The target was a toxin from Pseudomonadota, or possibly one domain of it: MLELLVRPRARRDLKEIWRYTVQQWGAAQADQYLYDLDREIQELLKFPELGTPYEHVRAGYRRLHVKRHLVFYRRDGQRLEIVRVLHDAMDVKSHL

The starting binder was a nanobody, numbered sequentially along its chain: EVQLVESGGGLVQAGGSLRLSCVASGIDFKNINSAWYRQPPGNERDWVATIGPYFVGYADSVKGRFTVSRDNAKNTLYLQMNSLEPEDTATYYCWDQQHKIWGQGTLVTVSS

The predicted pose of the binder on its target:
């Protein structure tokens, strides 16, 4: 149905989250955290409206809050694009 | 019902190579992080490598020598180990994050 596209920058965001978590709490905790993030990302293929609109910063963007991170995404036809995955304390405007 | 079976361990001389396999039944590797751990004799299990849907990561001690991969059609996780050192001697385990289970392990012995 919807095709998932994880943009290169979002893929890098996910790797950096995993790497940081490995450093702080070890590989097992990091793998669990990424599993939880990915599970929520996969839910967007079924329910693309699950996140809240983020139109005032970027037209067509939505964001989904998962644990300590915000998943920014948009729908482009039959493709759901993960644009960025940023820490929830980060200044989002400067990183989009 | 969920089962992981490692194979490919054995005795090898320093500088040699081995390829380990982990065949899964009752689970699907392609959408989750899967990992290799190892337990040296008399020590705790140490993380070796993780392969997930978005990235691959390695412990510093094995970077450049080990390569993790998977074959989704065979539902099999691999660890290619090159330039083996005596310090790599351990029982190697695969780990399934979704079901929180270990395989039985496969012993790798690297002789000097």
């Amino acid at each position: 149905m919807l095709e998932l596209l994880v943009r290169p920058r979002a893929r890098r965001d996910l790797k950096e989250i995993w790497r940081y978590t490995v450093q702080q709490w070890g590989a097992a905790q990091a793998d669990q955290y990424l599993y939880d993030l990915d599970r929520e990302i996969q839910e967007l293929l079924k329910f693309p409206e699950l996140g809240t609109p983020y139109e005032h910063v970027r037209a067509g963007y939505r964001r989904l809050h998962v644990k300590r991170h915000l998943v920014f995404y948009r729908r482009d036809g039959q493709r759901l694009e993960i644009v960025r995955v940023l820490h929830d304390a980060m200044d989002v405007k400067s990183h989009l | 019902e969920v089962q992981l079976v490692e194979s490919g361990g054995g005795l090898v001389q320093a500088g040699g190579s081995l390829r380990l396999s982990c065949v899964a039944s009752g689970i699907d590797f392609k959408n989750i992080n899967s990992a290799w751990y190892r337990q040296p004799p008399g020590n705790e299990r140490d993380w070796v490598a993780t392969i997930g849907p978005y990235f691959v990561g390695y412990a510093d001690s094995v970077k450049g020598r080990f390569t993790v991969s998977r074959d989704n059609a065979k539902n099999t996780l691999y660890l290619q180990m090159n330039s083996l050192e005596p310090e790599d001697t351990a029982t190697y385990y695969c780990w399934d994050q979704q079901h929180k289970i270990w395989g039985q392990g496969t012993l790798v012995t690297v002789s000097s």

All structures and effects on binding described here were predicted by computation, not measured.

The first candidate carried P53->I in the binder's CDR2, and its predicted affinity stood about level with that of the starting design. Proline had made a backbone hydrogen bond to target R11, whereas isoleucine packed against target D38. One contact may have made up for the other, and the starting design was retained.

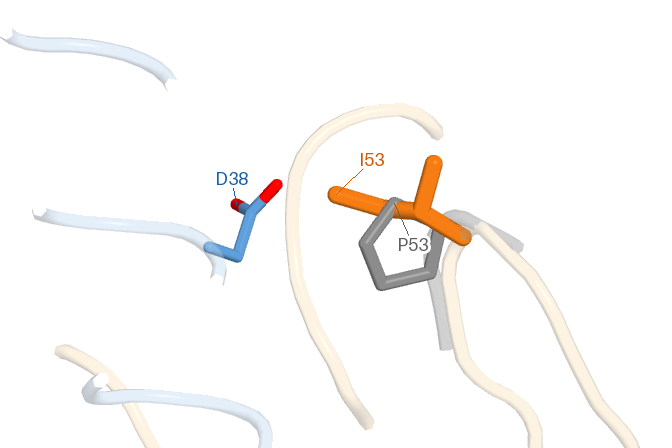
P53->I is shown beside target D38, with the old side chain in gray, the new one in orange and the target in blue. Dashes in these pictures mark polar contacts in a single prediction; only those that persist from model to model count as bonds in the text.

Given T50->W/P53->N, both in CDR2, modelled binding stayed about level. Tryptophan kept threonine's packing and hydrogen bond with target D31 and also reached target W18 and L34, while asparagine hydrogen-bonded to target D38 in place of R11. Elsewhere, binder Y54 and W95 gained hydrogen bonds to target Q42 and D31, respectively, and binder F55 met target L14. The added contacts brought no clear benefit, and neither substitution was kept.

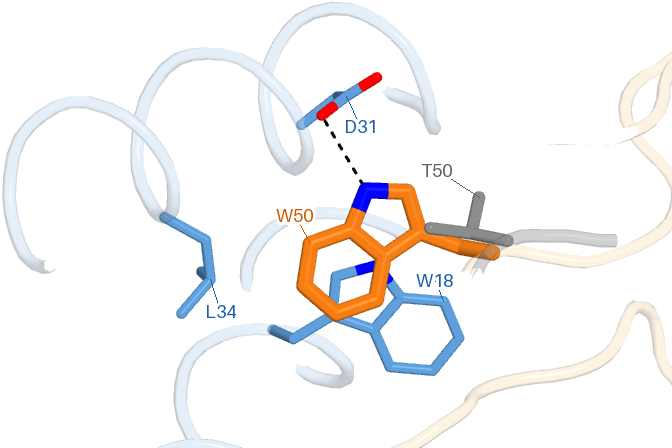
T50->W is shown with target W18, D31 and L34.

The predicted outcome of G57->F in CDR2 was a loss of binding. Glycine had only grazed target W18, and the variant could not be placed reliably on the target. There may have been too little room for a ring, or the loop may have needed glycine's flexibility. Glycine stayed.

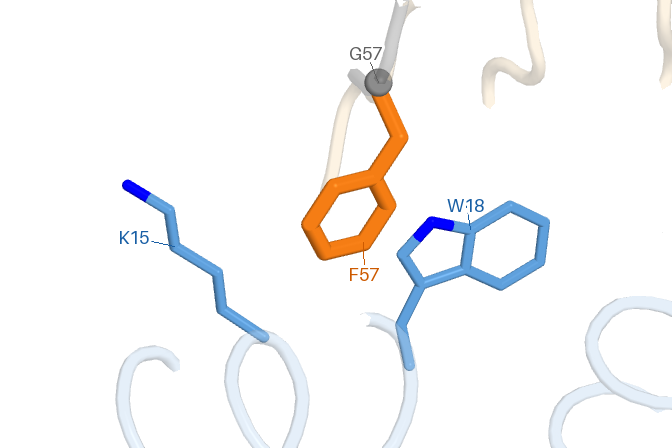
G57->F is shown with target K15 and W18.

The H99->N variant, altered in CDR3, was predicted to bind about as strongly as the best design so far. Neither side chain held a steady contact with the target, which probably explained the indifference. Histidine was retained.

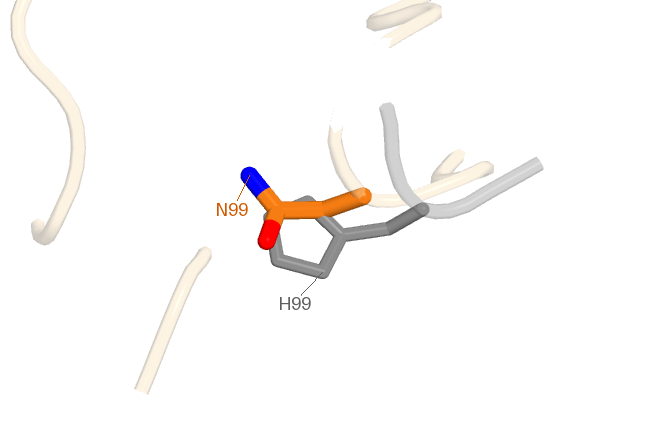
H99->N is shown with no target residue near enough to draw.

Computed affinity after Y54->M/K100->N stood below that of the best design so far. In CDR2, Y54 had packed against target V6, R11, L14 and D38 and hydrogen-bonded to D38; in CDR3, K100 had hydrogen-bonded to target Q32. The variant had no dependable binding geometry and was dropped, though this candidate alone could not apportion the loss.

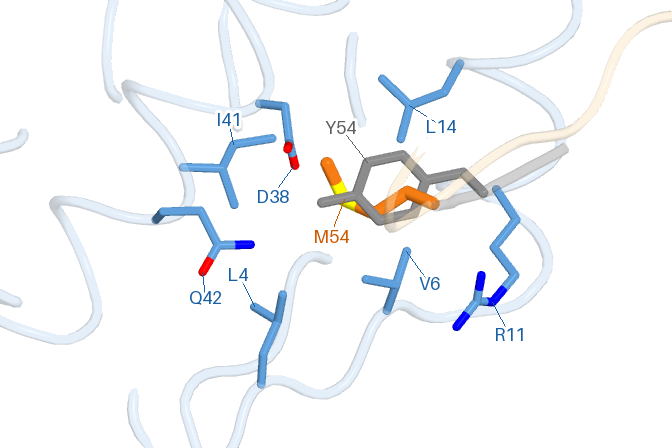
Y54->M, from the double substitution, is shown with target L4, V6, R11, L14, D38, I41 and Q42.

With Y54->M alone, predicted binding fell, so this substitution was harmful even with binder K100 intact. The variant's placement was uncertain, but methionine offered neither a flat ring nor a hydroxyl for target D38, a plausible reason for the loss. Tyrosine stayed.

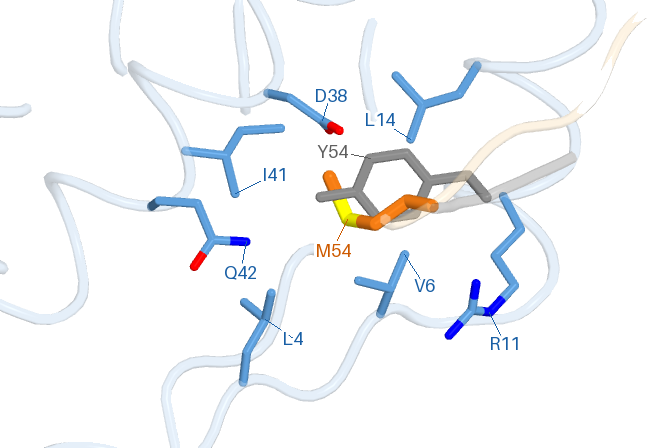
Y54->M is shown among target residues including V6, R11, L14 and D38.

The computed result of F55->E in CDR2 was weaker binding. Phenylalanine had rested against target K15, W18 and L34, and no convincing complex emerged with glutamate. Despite the nearby lysine, burying a negative charge on this largely hydrophobic patch was probably costly. The substitution was discarded.

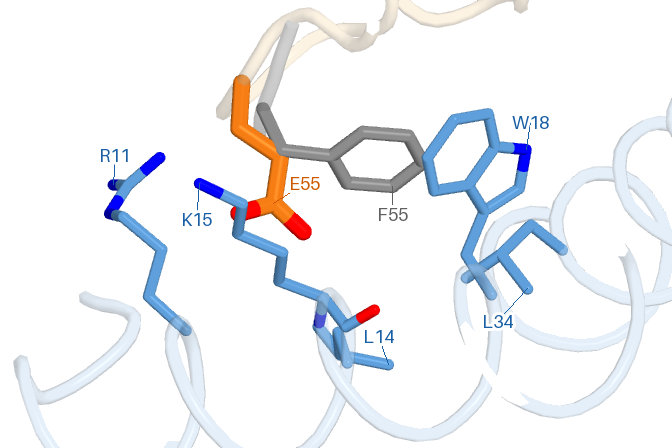
F55->E is laid onto the earlier design's pose, with target R11, L14, K15, W18 and L34.

The V56->Y/Q97->K candidate was expected to bind less strongly than the best design so far. V56 in CDR2 had made no lasting contact, but Q97 in CDR3 had packed against target D31, Q32 and Y35 and hydrogen-bonded to Q32. With no trustworthy structure for the variant, either the added bulk or the lost amide could have been responsible. Neither change was kept.

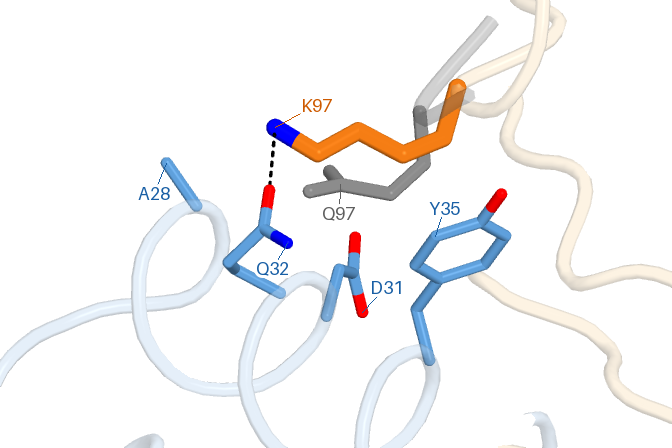
Q97->K is shown with target A28, D31, Q32 and Y35.

Predicted affinity after Y54->A was lower than that of the best design so far. Alanine removed the ring that had lain against target V6, R11 and L14, along with the hydroxyl suited to target D38, and the binding mode became uncertain. As with methionine, a nonpolar side chain seemed unable to do tyrosine's job, and Y54 remained.

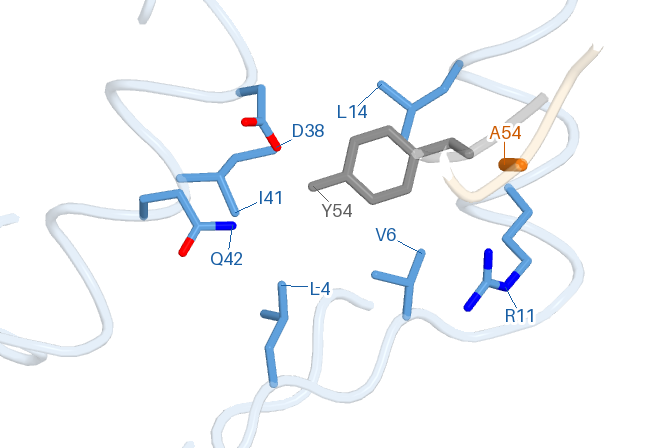
Y54->A is shown among target residues including V6, R11, L14 and D38.

Given I32->T in CDR1, modelled binding rose sharply. Both isoleucine and threonine only brushed target Y35, so the contacts did not explain the gain. A smaller, more polar side chain may have suited the loop's conformation or its exposure to water. This candidate became the best design so far, and T32 was carried forward.

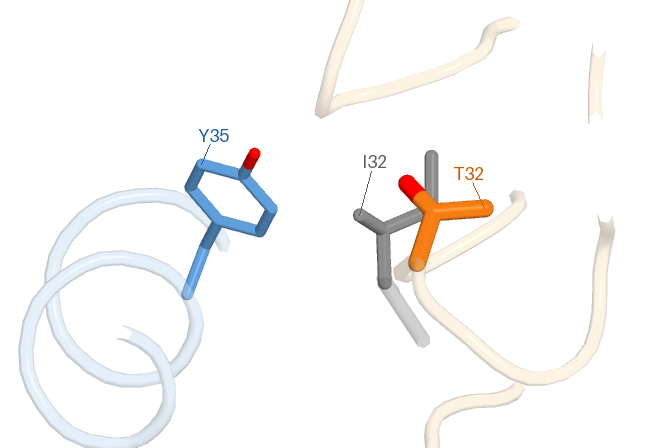
I32->T is shown with target Y35.

The predicted outcome of F55->L was a large loss of binding relative to the T32 design. Phenylalanine had packed against target K15, W18 and L34, while the leucine variant found no reliable position. Leucine preserved hydrophobicity, which suggested that the ring's size and flat shape also mattered. F55 was retained.

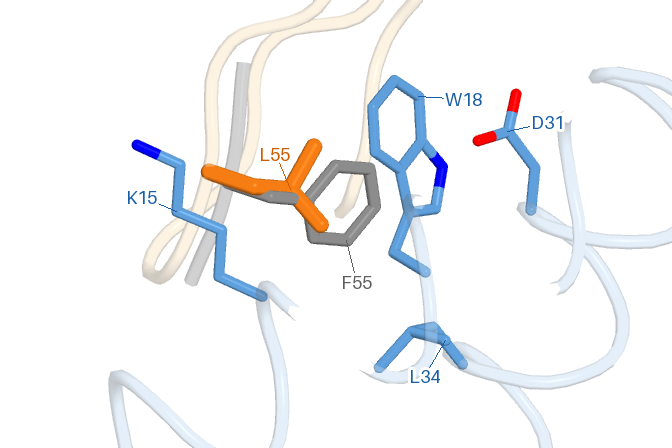
F55->L is shown with target K15, W18, D31 and L34.

The V56->A variant was computed to bind far less strongly than the best design so far. Valine had lightly touched target W18 in that design, and alanine made a similarly faint contact with target K15. Such marginal contacts did not account for the loss, though branched valine may have helped hold CDR2 in shape. Valine stayed.

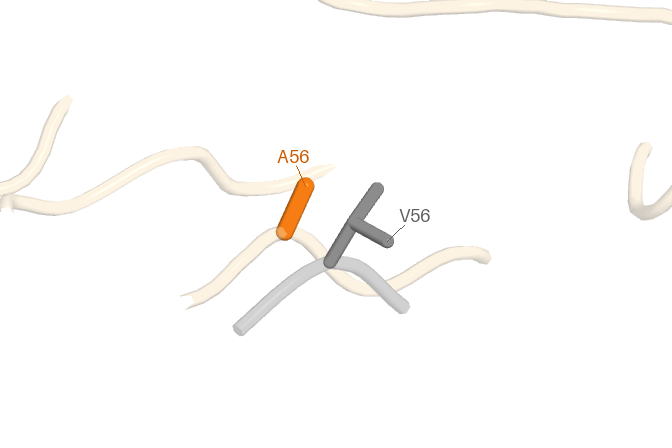
V56->A is shown with no target residue within drawing range.

Modelled affinity after P53->T/K100->H stood far below that of the best design so far. Threonine preserved the backbone hydrogen bond to target R11, but histidine only skimmed target Q32, to which lysine had hydrogen-bonded. Binder Y54 also lost its packing against target R11. Either loss could have contributed, and the pair was set aside without either substitution being tested alone.

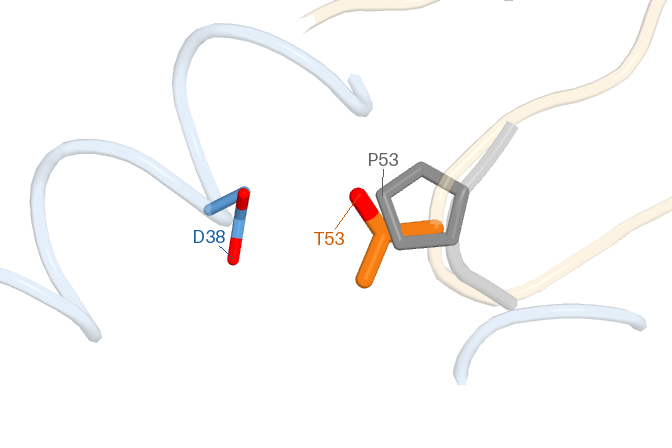
P53->T is shown with target D38.

With F55->I, predicted binding dropped. Isoleucine packed against the same target residues as phenylalanine, K15, W18 and L34, so no missing partner explained the result. Together with the glutamate and leucine variants, this suggested that an aromatic ring fitted the patch more closely. Phenylalanine was kept.

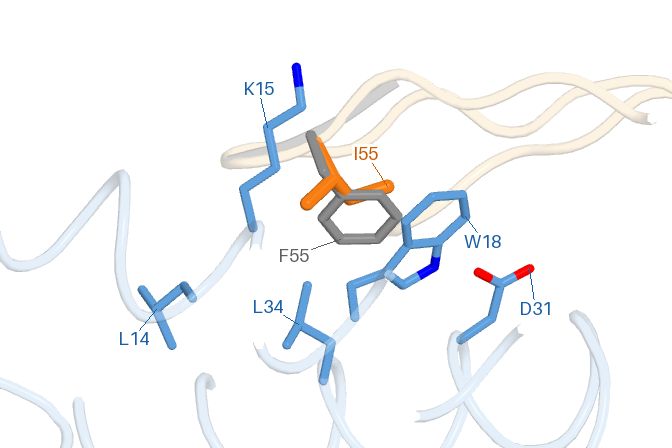
F55->I is shown with target L14, K15, W18, D31 and L34.

The computed effect of T32->Y was a large loss of binding. Tyrosine packed against target Y35, which threonine had hardly reached, but neighbouring binder N33 lost its hydrogen bond to the backbone of target D31. The ring may have displaced CDR1, consistent with threonine outperforming both larger residues tried here. T32 remained.

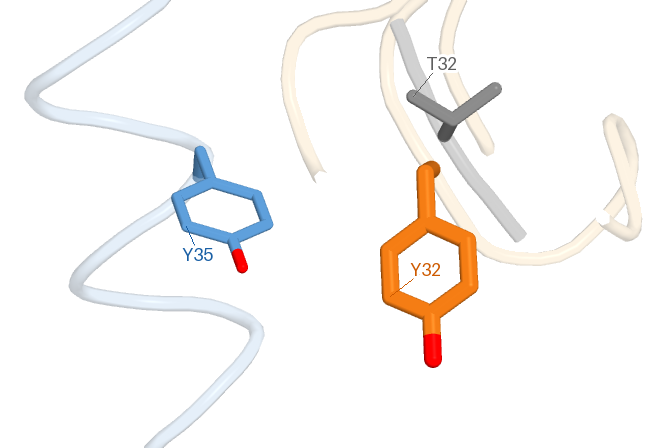
T32->Y is shown with target Y35.

The Y54->I/K100->Y variant was expected to bind much less strongly than the best design so far. Binder Y54 had packed against target R11, L14 and D38 and hydrogen-bonded to D38, while K100 had hydrogen-bonded to target Q32. How the variant sat on the target was unclear. Like methionine and alanine, isoleucine lacked tyrosine's ring and hydroxyl, a likely source of trouble, but the change at position 100 could also have contributed. Both substitutions were discarded.

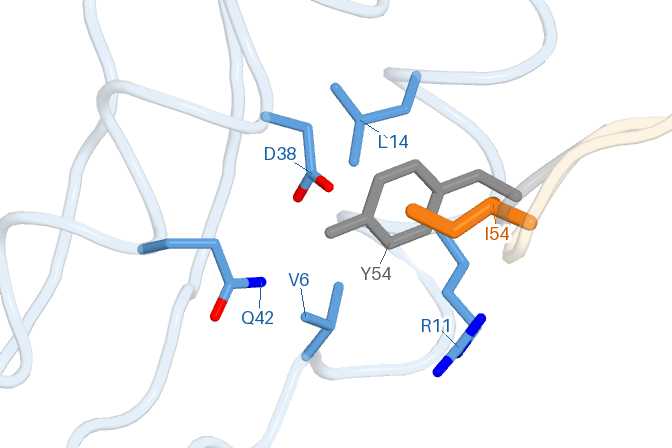
Y54->I is laid onto the earlier design's pose, with target V6, R11, L14, D38 and Q42.

Predicted affinity after N33->I in CDR1 stood above that of the best design so far. Asparagine's hydrogen bond to the backbone of target D31 gave way to packing against target D31, L34 and Y35, and binder T50 gained contact with target W18. Covering this partly hydrophobic helical surface was apparently worth more than the polar bond. I33 was carried forward alongside T32.

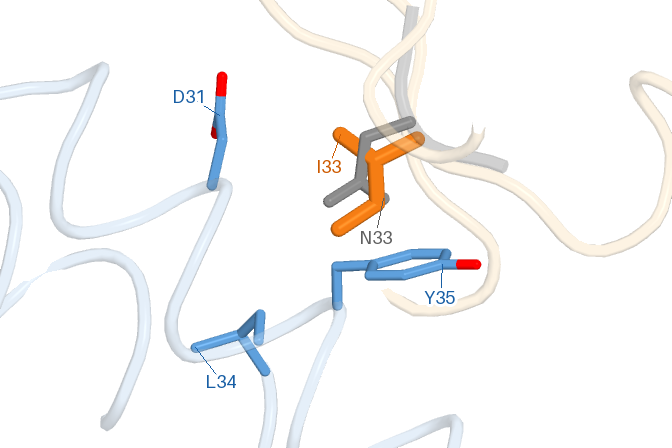
N33->I is shown with target D31, L34 and Y35.

Given G52->S/P53->I in CDR2, modelled binding rose. Glycine had made no persistent contact, and serine only grazed target L34, while isoleucine kept the backbone hydrogen bond to target R11. More changed around them. Binder Y54 gained a backbone hydrogen bond to target R11 and traded packing on that residue for packing on L34, and binder F55 reached target L14. Meanwhile, binder I33 and T50 lost their packing against target D31 and W18, respectively. The pair may have reseated the loop's two aromatic residues. P53->I alone had made little difference, but in the starting design, so neither substitution could be given sole credit. Both were kept.

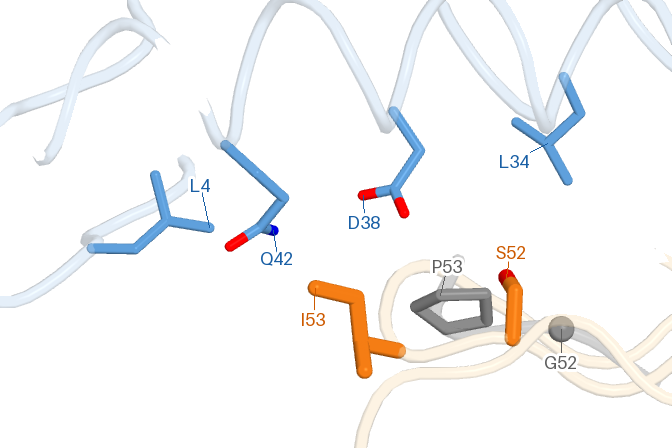
G52->S/P53->I is shown with target L4, L34, D38 and Q42.

The best design overall carried I32->T/N33->I/G52->S/P53->I, had a confidently modelled interface and was predicted to bind far more strongly than the starting nanobody.

Its sequence was: EVQLVESGGGLVQAGGSLRLSCVASGIDFKNTISAWYRQPPGNERDWVATISIYFVGYADSVKGRFTVSRDNAKNTLYLQMNSLEPEDTATYYCWDQQHKIWGQGTLVTVSS

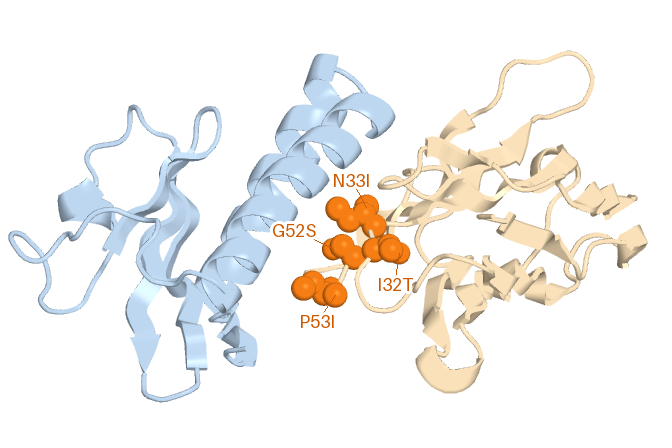
The whole final complex is shown with the target in pale blue, the binder in pale orange and the side chains that differ from the start as orange spheres.

Against this target, the predictions favored two aromatic residues in the binder's CDR2. Tyrosine at 54 packed against target V6, L14, L34 and D38 and hydrogen-bonded to D38, while phenylalanine at 55 covered target L14, K15, W18 and L34. Around them, the preferred residues were serine at 52 paired with isoleucine at 53, and valine at 56, with the loop's backbone hydrogen-bonding to target R11 and K15. In CDR1, the predictions favored a small, polar threonine at 32 and a hydrophobic isoleucine at 33, lying against target L34 and Y35.

The rest of the modelled interface came from residues retained from the start. Framework W47 packed against target W18 and A27, binder T50 hydrogen-bonded to target D31, and in CDR3, Q97 and K100 hydrogen-bonded to target Q32 while Q97 and Q98 rested on target Y35. Candidates altering 97 or 100 all fared worse, though each also carried another substitution. The predictions argued against replacing either CDR2 ring with a nonaromatic side chain, even a hydrophobic one, against placing a bulky ring at 32 or 57, and against trimming 56 to alanine. Extra contacts alone were no guarantee of stronger predicted binding.